Editing an antibody against a bacterial cyclophilin TM1367-like protein

The target is a bacterial protein containing a cyclophilin TM1367-like domain, and the sequence used may cover only that domain.

Target: MERKIVLKTGRHTIDVILKEAPLAKKIYNALPFESKAHIWGKEIYFEIPVSAGIEHPVNEVEKRDIAYWPEGRYLRLFFGSTPISKGENPIPASEVEVIGKVTSNYNEFEKVGPGDKITEETHLDAETDGQER

Starting antibody Fv: VH: EVQLVESGGGVVQPGGSLRLSCAASGFTFSSKAMHWVRQAPGKGLEWVSVILYGGSYKYYADSVKGRFSISRDDSKNSLYLQMNSLRTEDTALYYCAKLNLLPPPPSSGGGEWSNVWGQGTTVTVSS VL: QSVLTQPPSASGTPGQRVTISCSGSSSNVNIDEVNWYQQLPGTAPKLLIYSSDERPSGVPDRFSGSKSGTSASLAISGLQSEDEADYYCAAPDKGYPQVFGGGTKLTVL

A model of the two together, with the target as the first chain:
Amino acid sequence: MERKIVLKTGRHTIDVILKEAPLAKKIYNALPFESKAHIWGKEIYFEIPVSAGIEHPVNEVEKRDIAYWPEGRYLRLFFGSTPISKGENPIPASEVEVIGKVTSNYNEFEKVGPGDKITEETHLDAETDGQER
Amino acid sequence: EVQLVESGGGVVQPGGSLRLSCAASGFTFSSKAMHWVRQAPGKGLEWVSVILYGGSYKYYADSVKGRFSISRDDSKNSLYLQMNSLRTEDTALYYCAKLNLLPPPPSSGGGEWSNVWGQGTTVTVSS
Amino acid sequence: QSVLTQPPSASGTPGQRVTISCSGSSSNVNIDEVNWYQQLPGTAPKLLIYSSDERPSGVPDRFSGSKSGTSASLAISGLQSEDEADYYCAAPDKGYPQVFGGGTKLTVL
Repeated sequence: MERKIVLKTGRHTIDVILKEAPLAKKIYNALPFESKAHIWGKEIYFEIPVSAGIEHPVNEVEKRDIAYWPEGRYLRLFFGSTPISKGENPIPASEVEVIGKVTSNYNEFEKVGPGDKITEETHLDAETDGQER
Repeated sequence: EVQLVESGGGVVQPGGSLRLSCAASGFTFSSKAMHWVRQAPGKGLEWVSVILYGGSYKYYADSVKGRFSISRDDSKNSLYLQMNSLRTEDTALYYCAKLNLLPPPPSSGGGEWSNVWGQGTTVTVSS
Repeated sequence: QSVLTQPPSASGTPGQRVTISCSGSSSNVNIDEVNWYQQLPGTAPKLLIYSSDERPSGVPDRFSGSKSGTSASLAISGLQSEDEADYYCAAPDKGYPQVFGGGTKLTVL
């Protein structure tokens, strides 16, 4: 069973599929959250209320990666070049653990601005919220 | 307390070389981006170079590319700047600086995430 | 030449509000957050504002920052004689992790 989460901002959604890893499970089990978006080039990042170490640090990431940075307790979403990138691909400012992939269209990323409210929910919670009312 | 102490400045002729050092303490050095920033006499700040965590990536101002090389030794908590082919316009006070590329959230602990500058080391390039 | 443009000088009298501008472009200030540094005479710079409008611990609330479009602004209310310093804006720019503005010398009359 794939663990899916939804990031909601205004009228837009960003769908994420999580990896089978202890850190990703810990984040999934603590949902939902509410966060404030920050932007760094084509990277969206926001604080979450999960404190954890990382077991699989990387210094290279790909477009569509969602990763965790323990020092800031950030989820970090990469969709293109960061200010330190030399080409189109992201270069992270710090070591991170990649915890999943974004499956949504790129144009949903570019609609997120600094200070925007983000809610992070399981895919099941998001579906019932939209249906049940 | 976070401290950065530069050394290795001096007087050198044009075309010469110098190696600057910066000793760091009071924070987890290996996980931080470290910068060199210079200031010519009576002039503003000029960013020179940054080296990311563990030496993963290095960046240079156009004015120094190909002449300067930044490095770090995480086992010694030390930052270096090798300066070759020095020119008179490289004359400046050189600061070692711990400047965050991504700020931590406001609730994060003090010394690890403070922006800190050393007092600088003077490089004079003249005949 | 700096890609972030500041006025070379500013002045005010004690108690006044002074603003210092930082003009950037679509490749820096428009999309990225701006930091401000204060450099007192004969000292190293000190972080004054980060993330365009946040203050570090220990910075008085009479210092404030803002950003709109390709411009950022530092405001100093209740100006004091110890505010006499050089002020620099800083931001990333396309392909460069950090650039500084040319600096503004603030004189307190």

The site combines strands bearing Trp40, Tyr45 and Tyr74 with loops around Glu71, Ile84 and Ala93. Heavy CDR-H3 lies across the aromatic residues, while CDR-H2 and the light chain meet surrounding loops. Numbering is sequential along each chain, and antibody residues are marked heavy or light. All structures and outcomes here come from computation, with nothing measured by experiment.

Design 1 combines heavy Y53W and S107E. Heavy Tyr53 packs against target Asn59, Ala93, Ser94 and Glu95 and hydrogen-bonds to the Ser94 backbone, while heavy Ser107 hydrogen-bonds to target Arg73. The variant is predicted to engage the target far less strongly than the starting antibody, which remains the running best. No reliable pose emerges. Tryptophan may be too bulky for the tyrosine's place, but either edit could be responsible.

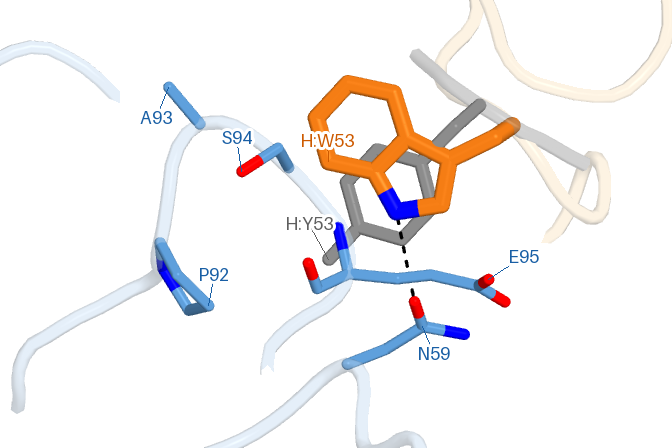
Heavy Y53W near target Asn59, Ala93, Ser94 and Glu95, with the old side chain in gray, the new one in orange and target residues in blue. Each close-up shows one of several predicted models, with close polar atoms joined by dashes; the text follows the consensus of the predictions, so the two can differ.

Design 2 makes heavy S108M and G109L, at CDR-H3 positions with no stable target contact. Predicted affinity stands above that of the running best, so both edits carry forward. Heavy Met108 packs on target Glu71, while heavy Leu109 stays clear. Heavy Leu101 loses target Trp40, heavy Leu102 loses Ala93, and the bond to Arg73 disappears. Methionine lying along the glutamate's carbon chain may outweigh these losses, though neither edit is tested alone.

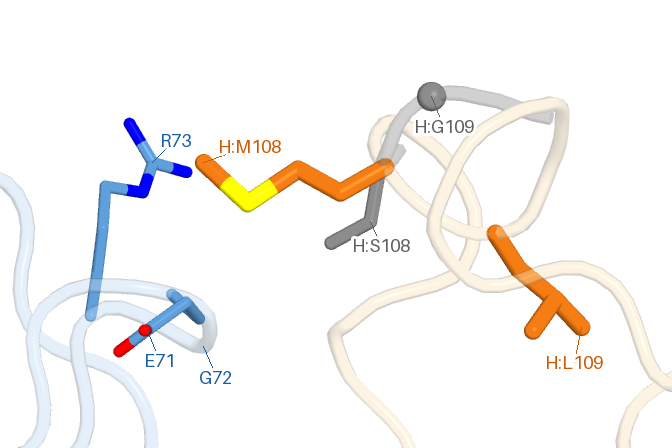
Heavy S108M and G109L with target Glu71, Gly72 and Arg73.

Design 3 joins heavy Y59K and P105V with light G95R. Heavy Tyr59 packs on target Ile84 and hydrogen-bonds to its backbone, heavy Pro105 rests on target Glu47, Gly72 and Tyr74, and light Gly95 shares a backbone hydrogen bond with target Pro83. Predicted binding is greatly diminished, and the edits are dropped. The complex cannot be modelled with confidence. Placing two long, charged side chains by the nonpolar Pro83 and Ile84 is one possible cause.

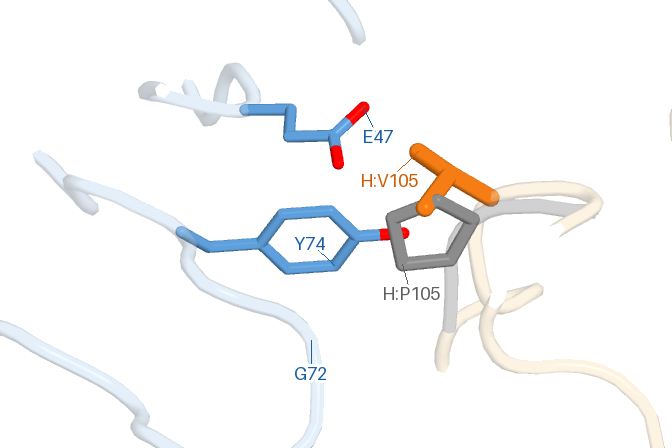
Heavy P105V with target Glu47, Gly72 and Tyr74.

Design 4 makes heavy L52F, where the leucine only grazes target Ile84, Pro92 and Ala93. The variant is predicted to bind far worse and is discarded. It finds no dependable pose, which suggests that the space beside this lightly touching leucine cannot take a rigid aromatic ring.

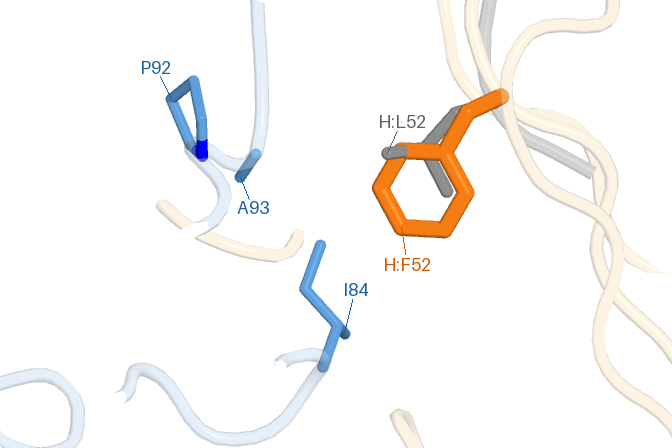
Heavy L52F with target Ile84, Pro92 and Ala93.

Design 5 makes light D32F in CDR-L1, where the aspartate now just brushes target Pro114. Under this edit, predicted affinity goes down, and the running best stays. Light Phe32 packs on target Gly41 and Pro83, and heavy Met108 takes over the Gly72 contact from heavy Pro105. The added packing does not explain the decline; a small polar residue may simply suit this edge better.

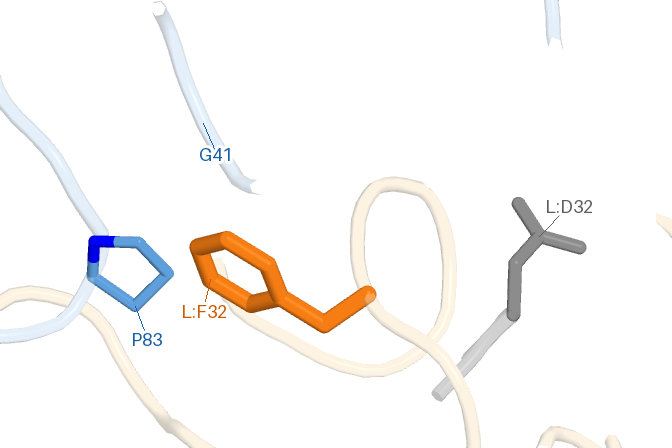
Light D32F with target Gly41 and Pro83, the old binder overlaid on the new pose.

Design 6 replaces the same aspartate, with its faint touch on target Pro114, through light D32W. The variant is predicted to engage the target less strongly than the running best and is set aside. Light Trp32 reaches target Gly41, Thr82 and Pro83, and heavy Leu101 regains Trp40. Both aromatics thus add contacts and still lose, perhaps because removing the carboxylate costs more than a ring returns.

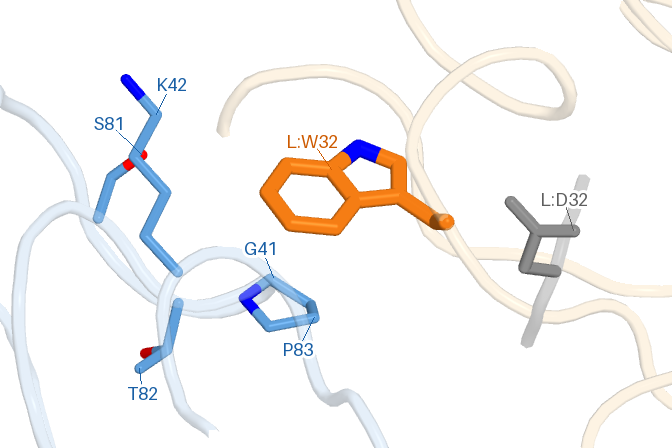
Light D32W with target Gly41, Thr82 and Pro83, the old binder overlaid on the new pose.

Design 7 pairs heavy S56A with light N30D. Heavy Ser56 skims target Asn59, and light Asn30 has no lasting contact. Predicted affinity stands level with that of the running best, and neither edit is kept. Heavy Ala56 packs on Asn59, heavy Leu102 regains target Ala93, and light Asp30 stays out of contact. These modest changes at the rim appear to matter little.

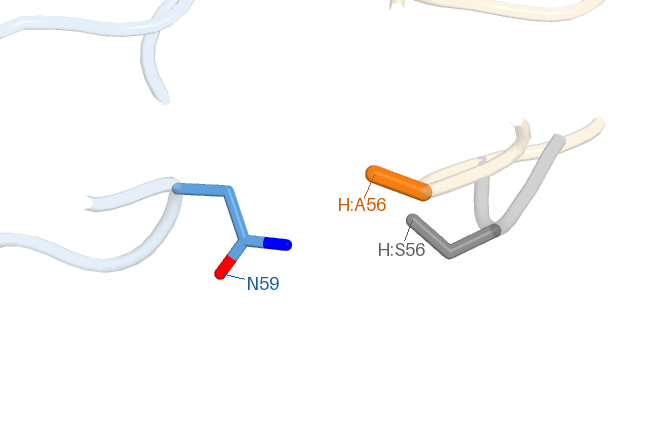
Heavy S56A with target Asn59.

Design 8 makes heavy L102P and P105D. Heavy Leu102 lies against target Trp40, Tyr45 and Arg76, and heavy Pro105 against Glu47, Gly72 and Tyr74. Modelled binding is sharply diminished, so the pair is rejected. No credible pose is found. A new proline could distort CDR-H3, and aspartate could be repelled by target Glu47, but the two effects cannot be separated.

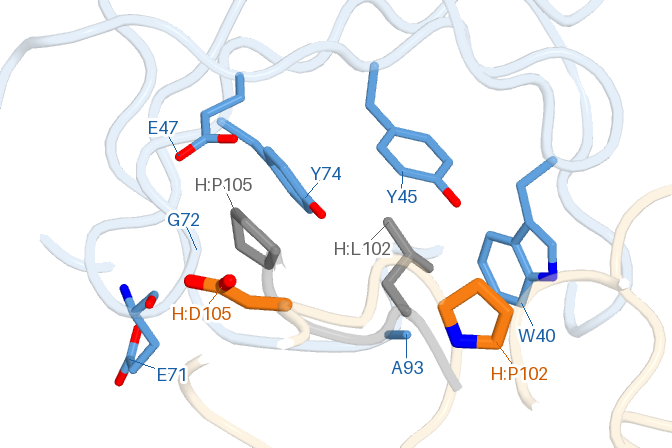
Heavy L102P and P105D with target Trp40, Tyr45, Glu47, Gly72 and Tyr74.

Design 9 combines heavy L102I with light D32F and P92A. Heavy Leu102 contacts target Trp40, Tyr45 and Arg76, light Asp32 grazes Pro114, and light Pro92 sits on Pro83. The variant is predicted to bind worse and is not retained. Heavy Ile102 trades Arg76 for Tyr74 and Ala93, light Phe32 meets Trp40, Gly41 and Pro83, and light Ala92 keeps Pro83. Since D32F is unfavorable alone, it may account for the loss.

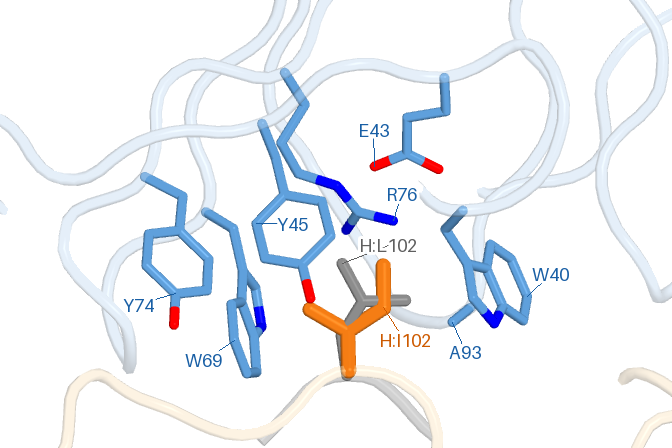
Heavy L102I with target Trp40, Tyr45, Tyr74, Arg76 and Ala93.

Design 10 makes heavy Y53N, replacing a ring that packs on target Asn59, Ser94 and Glu95. Under this edit, computed affinity goes down, and the tyrosine stays. Heavy Asn53 makes only glancing contact with target Ala93, Ser94 and Glu95, although heavy Tyr57 gains a hydrogen bond to Glu60. The short amide probably cannot cover the surface that the ring does.

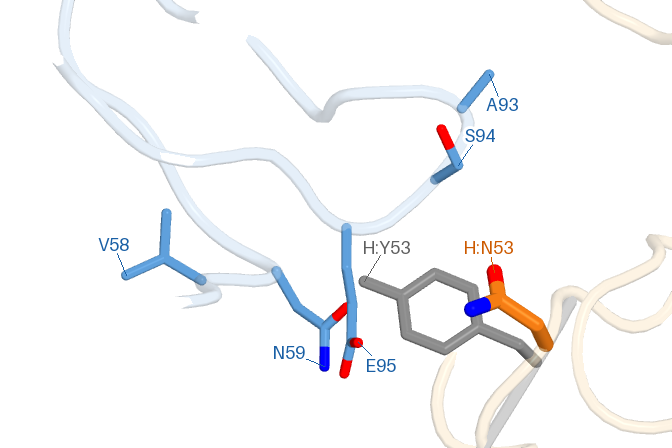
Heavy Y53N with target Asn59, Ala93, Ser94 and Glu95.

Design 11 makes heavy K58E, at a lysine that only brushes target Lys86. The variant is predicted to engage the target about as strongly as the running best, which stays in place. Heavy Glu58 forms no stable contact. Reversing the charge near a target lysine might seem attractive, but the side chain is apparently too far away to benefit.

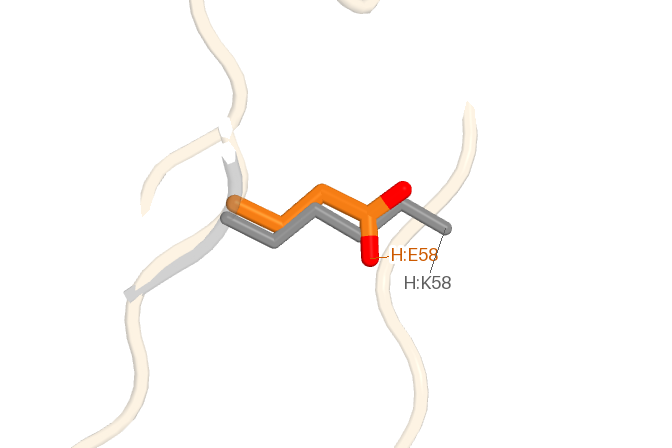
Heavy K58E, with no target residue near enough to be drawn.

Design 12 pairs heavy K58T and S114G. Heavy Lys58 skims target Lys86, and heavy Ser114 has no steady partner on the target. Predicted affinity stands level with that of the running best, so neither edit carries forward. Heavy Thr58 still only skims Lys86 and heavy Gly114 stays clear, consistent with an essentially unchanged interface.

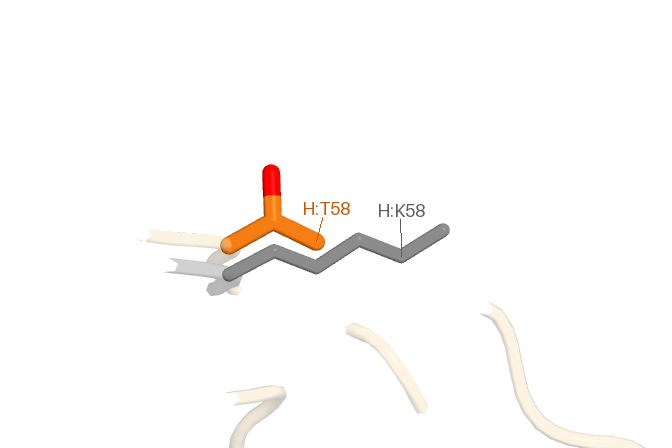
Heavy K58T, with no target residue within drawing range.

Design 13 makes heavy P105G, removing the ring that rests on target Glu47, Gly72 and Tyr74. Predicted binding is preserved, and the proline is kept. The heavy Gly105 backbone hydrogen-bonds to the Gly72 backbone and to Tyr74. The heavy Pro104 backbone also bonds to Tyr74, and heavy Tyr53 regains its bond to target Ser94. These polar contacts plausibly offset the lost packing.

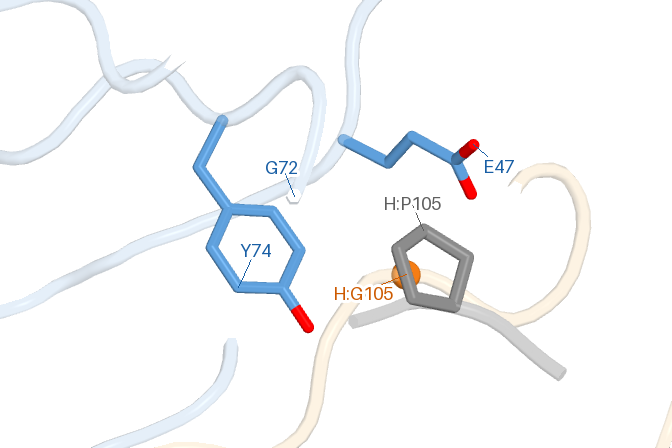
Heavy P105G with target Glu47, Gly72 and Tyr74.

Design 14 combines heavy L102M with light P92W and P97Y. Heavy Leu102 packs on target Trp40, Tyr45 and Arg76, light Pro92 on Pro83, and light Pro97 on Ile84. The variant is predicted to bind much worse and is abandoned. Its placement on the target is uncertain. Two large aromatics in CDR-L3 may crowd Pro83 and Ile84, though the methionine could also contribute.

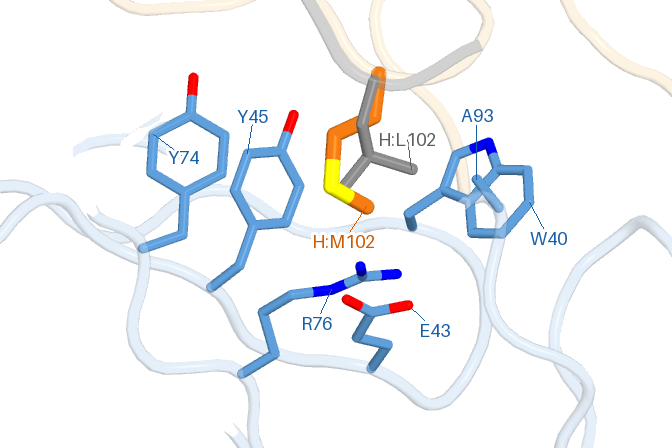
Heavy L102M with target Trp40, Tyr45, Tyr74 and Arg76.

Design 15 makes light P92A alone, at the proline resting on target Pro83. Under this edit, predicted affinity goes up, giving a new running best. Light Ala92 keeps the Pro83 contact, while light Ile31 now packs on target Gly41 and shares a backbone hydrogen bond with it. The smaller residue may let CDR-L1 settle closer, a benefit that its companions in design 9 probably masked.

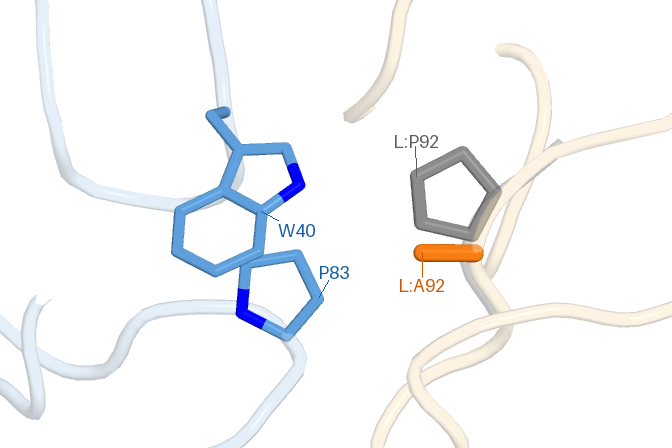
Light P92A with target Trp40 and Pro83.

Design 16 makes heavy A33N, G54N and L102V. Heavy Ala33 and Gly54 lack steady contacts, and heavy Leu102 now packs on target Trp40, Tyr45 and Ala93. The variant is predicted to engage the target more strongly than the running best, and all three edits carry forward. Heavy Asn33 hydrogen-bonds to the Ala93 backbone, heavy Asn54 grazes Asn59, and heavy Val102 adds Tyr74. Heavy Pro104 gains Trp69, heavy Met108 gains Gly72, and light Glu33 bonds to the Ile39 backbone, while contacts with Ala93, Asn59 and Trp40 lapse at heavy Leu52, heavy Tyr57 and light Asp32, respectively. The new amide bond and a snugger valine may both help, but neither is isolated.

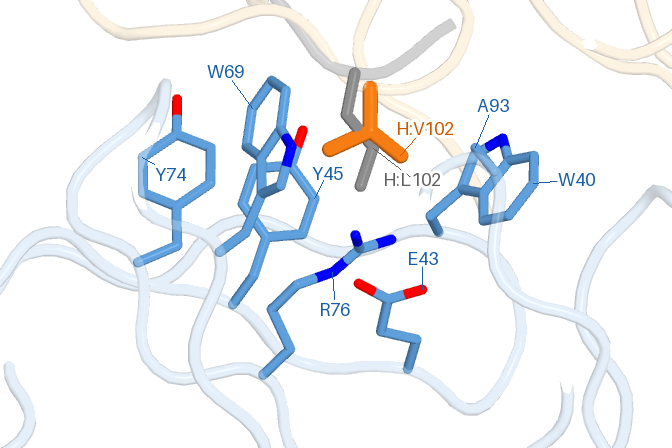
Heavy L102V with target Trp40, Tyr45, Trp69, Tyr74 and Ala93.

Design 17 pairs heavy K58T with G111D. Heavy Lys58 lightly touches target Lys86, and heavy Gly111 has no stable contact. Predicted affinity stands above that of the running best, and both edits are kept. The heavy Thr58 backbone hydrogen-bonds to Lys86, while heavy Asp111 stays off the target. Because K58T brought no gain in design 12, the improvement may depend on the aspartate or on the edits adopted since.

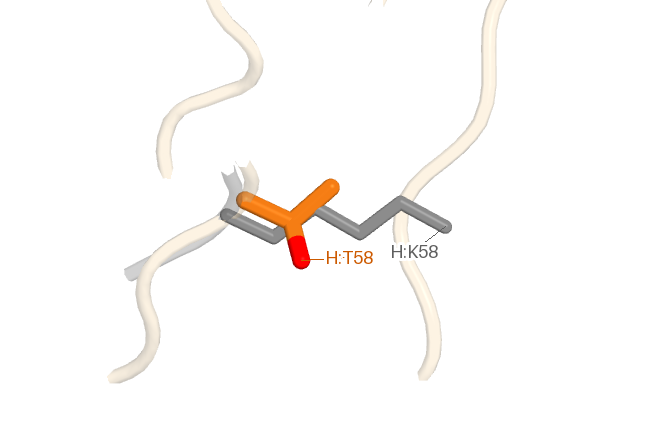
Heavy K58T, shown without target residues because none is near enough.

Design 17 is the best overall, with a confidently modelled interface and far better predicted binding than the start. It carries heavy A33N, G54N, K58T, L102V, S108M, G109L and G111D, plus light P92A.

Final antibody: VH: EVQLVESGGGVVQPGGSLRLSCAASGFTFSSKNMHWVRQAPGKGLEWVSVILYNGSYTYYADSVKGRFSISRDDSKNSLYLQMNSLRTEDTALYYCAKLNLVPPPPSMLGDEWSNVWGQGTTVTVSS VL: QSVLTQPPSASGTPGQRVTISCSGSSSNVNIDEVNWYQQLPGTAPKLLIYSSDERPSGVPDRFSGSKSGTSASLAISGLQSEDEADYYCAAADKGYPQVFGGGTKLTVL

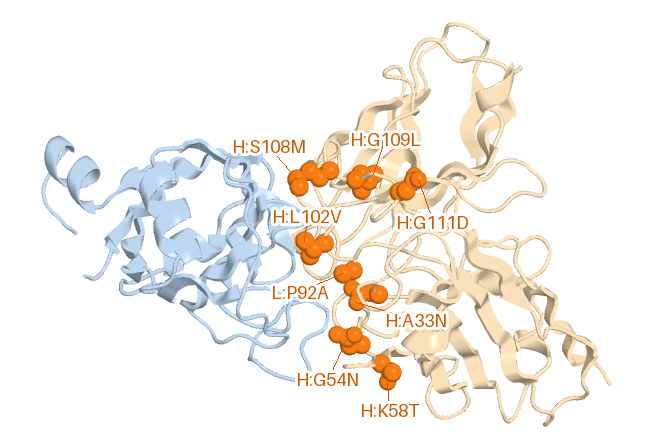
The whole final complex, with the target in pale blue, the binder in pale orange and side chains that differ from the start as orange spheres.

The predictions favor compact nonpolar residues at heavy 101 and 102 against target Trp40, Tyr45, Tyr74 and Ala93. Proline or glycine serves at heavy 105, and the best design has heavy Met108 and Trp113 around target Glu71. In CDR-H2, they favor leucine at heavy 52 and tyrosine at heavy 53, with heavy Tyr57 and Tyr59 retained beside target Ile84, Lys86 and Ile91. Heavy Asn33 offers a hydrogen bond to the Ala93 backbone. On the light chain, they favor alanine at 92 against target Pro83, alongside the original Pro97 against Ile84, Glu33 at His38 and Asp53 in a salt bridge with Lys36.

The predictions disfavor aromatics at heavy 52 and light 32, and shortening heavy Tyr53 to asparagine. Bulky CDR-L3 residues, proline at heavy 102 and aspartate at heavy 105 also deserve caution, though they fail only in combinations. Overall, this site appears to favor close fit and hydrogen bonds to its backbone over added aromatic bulk.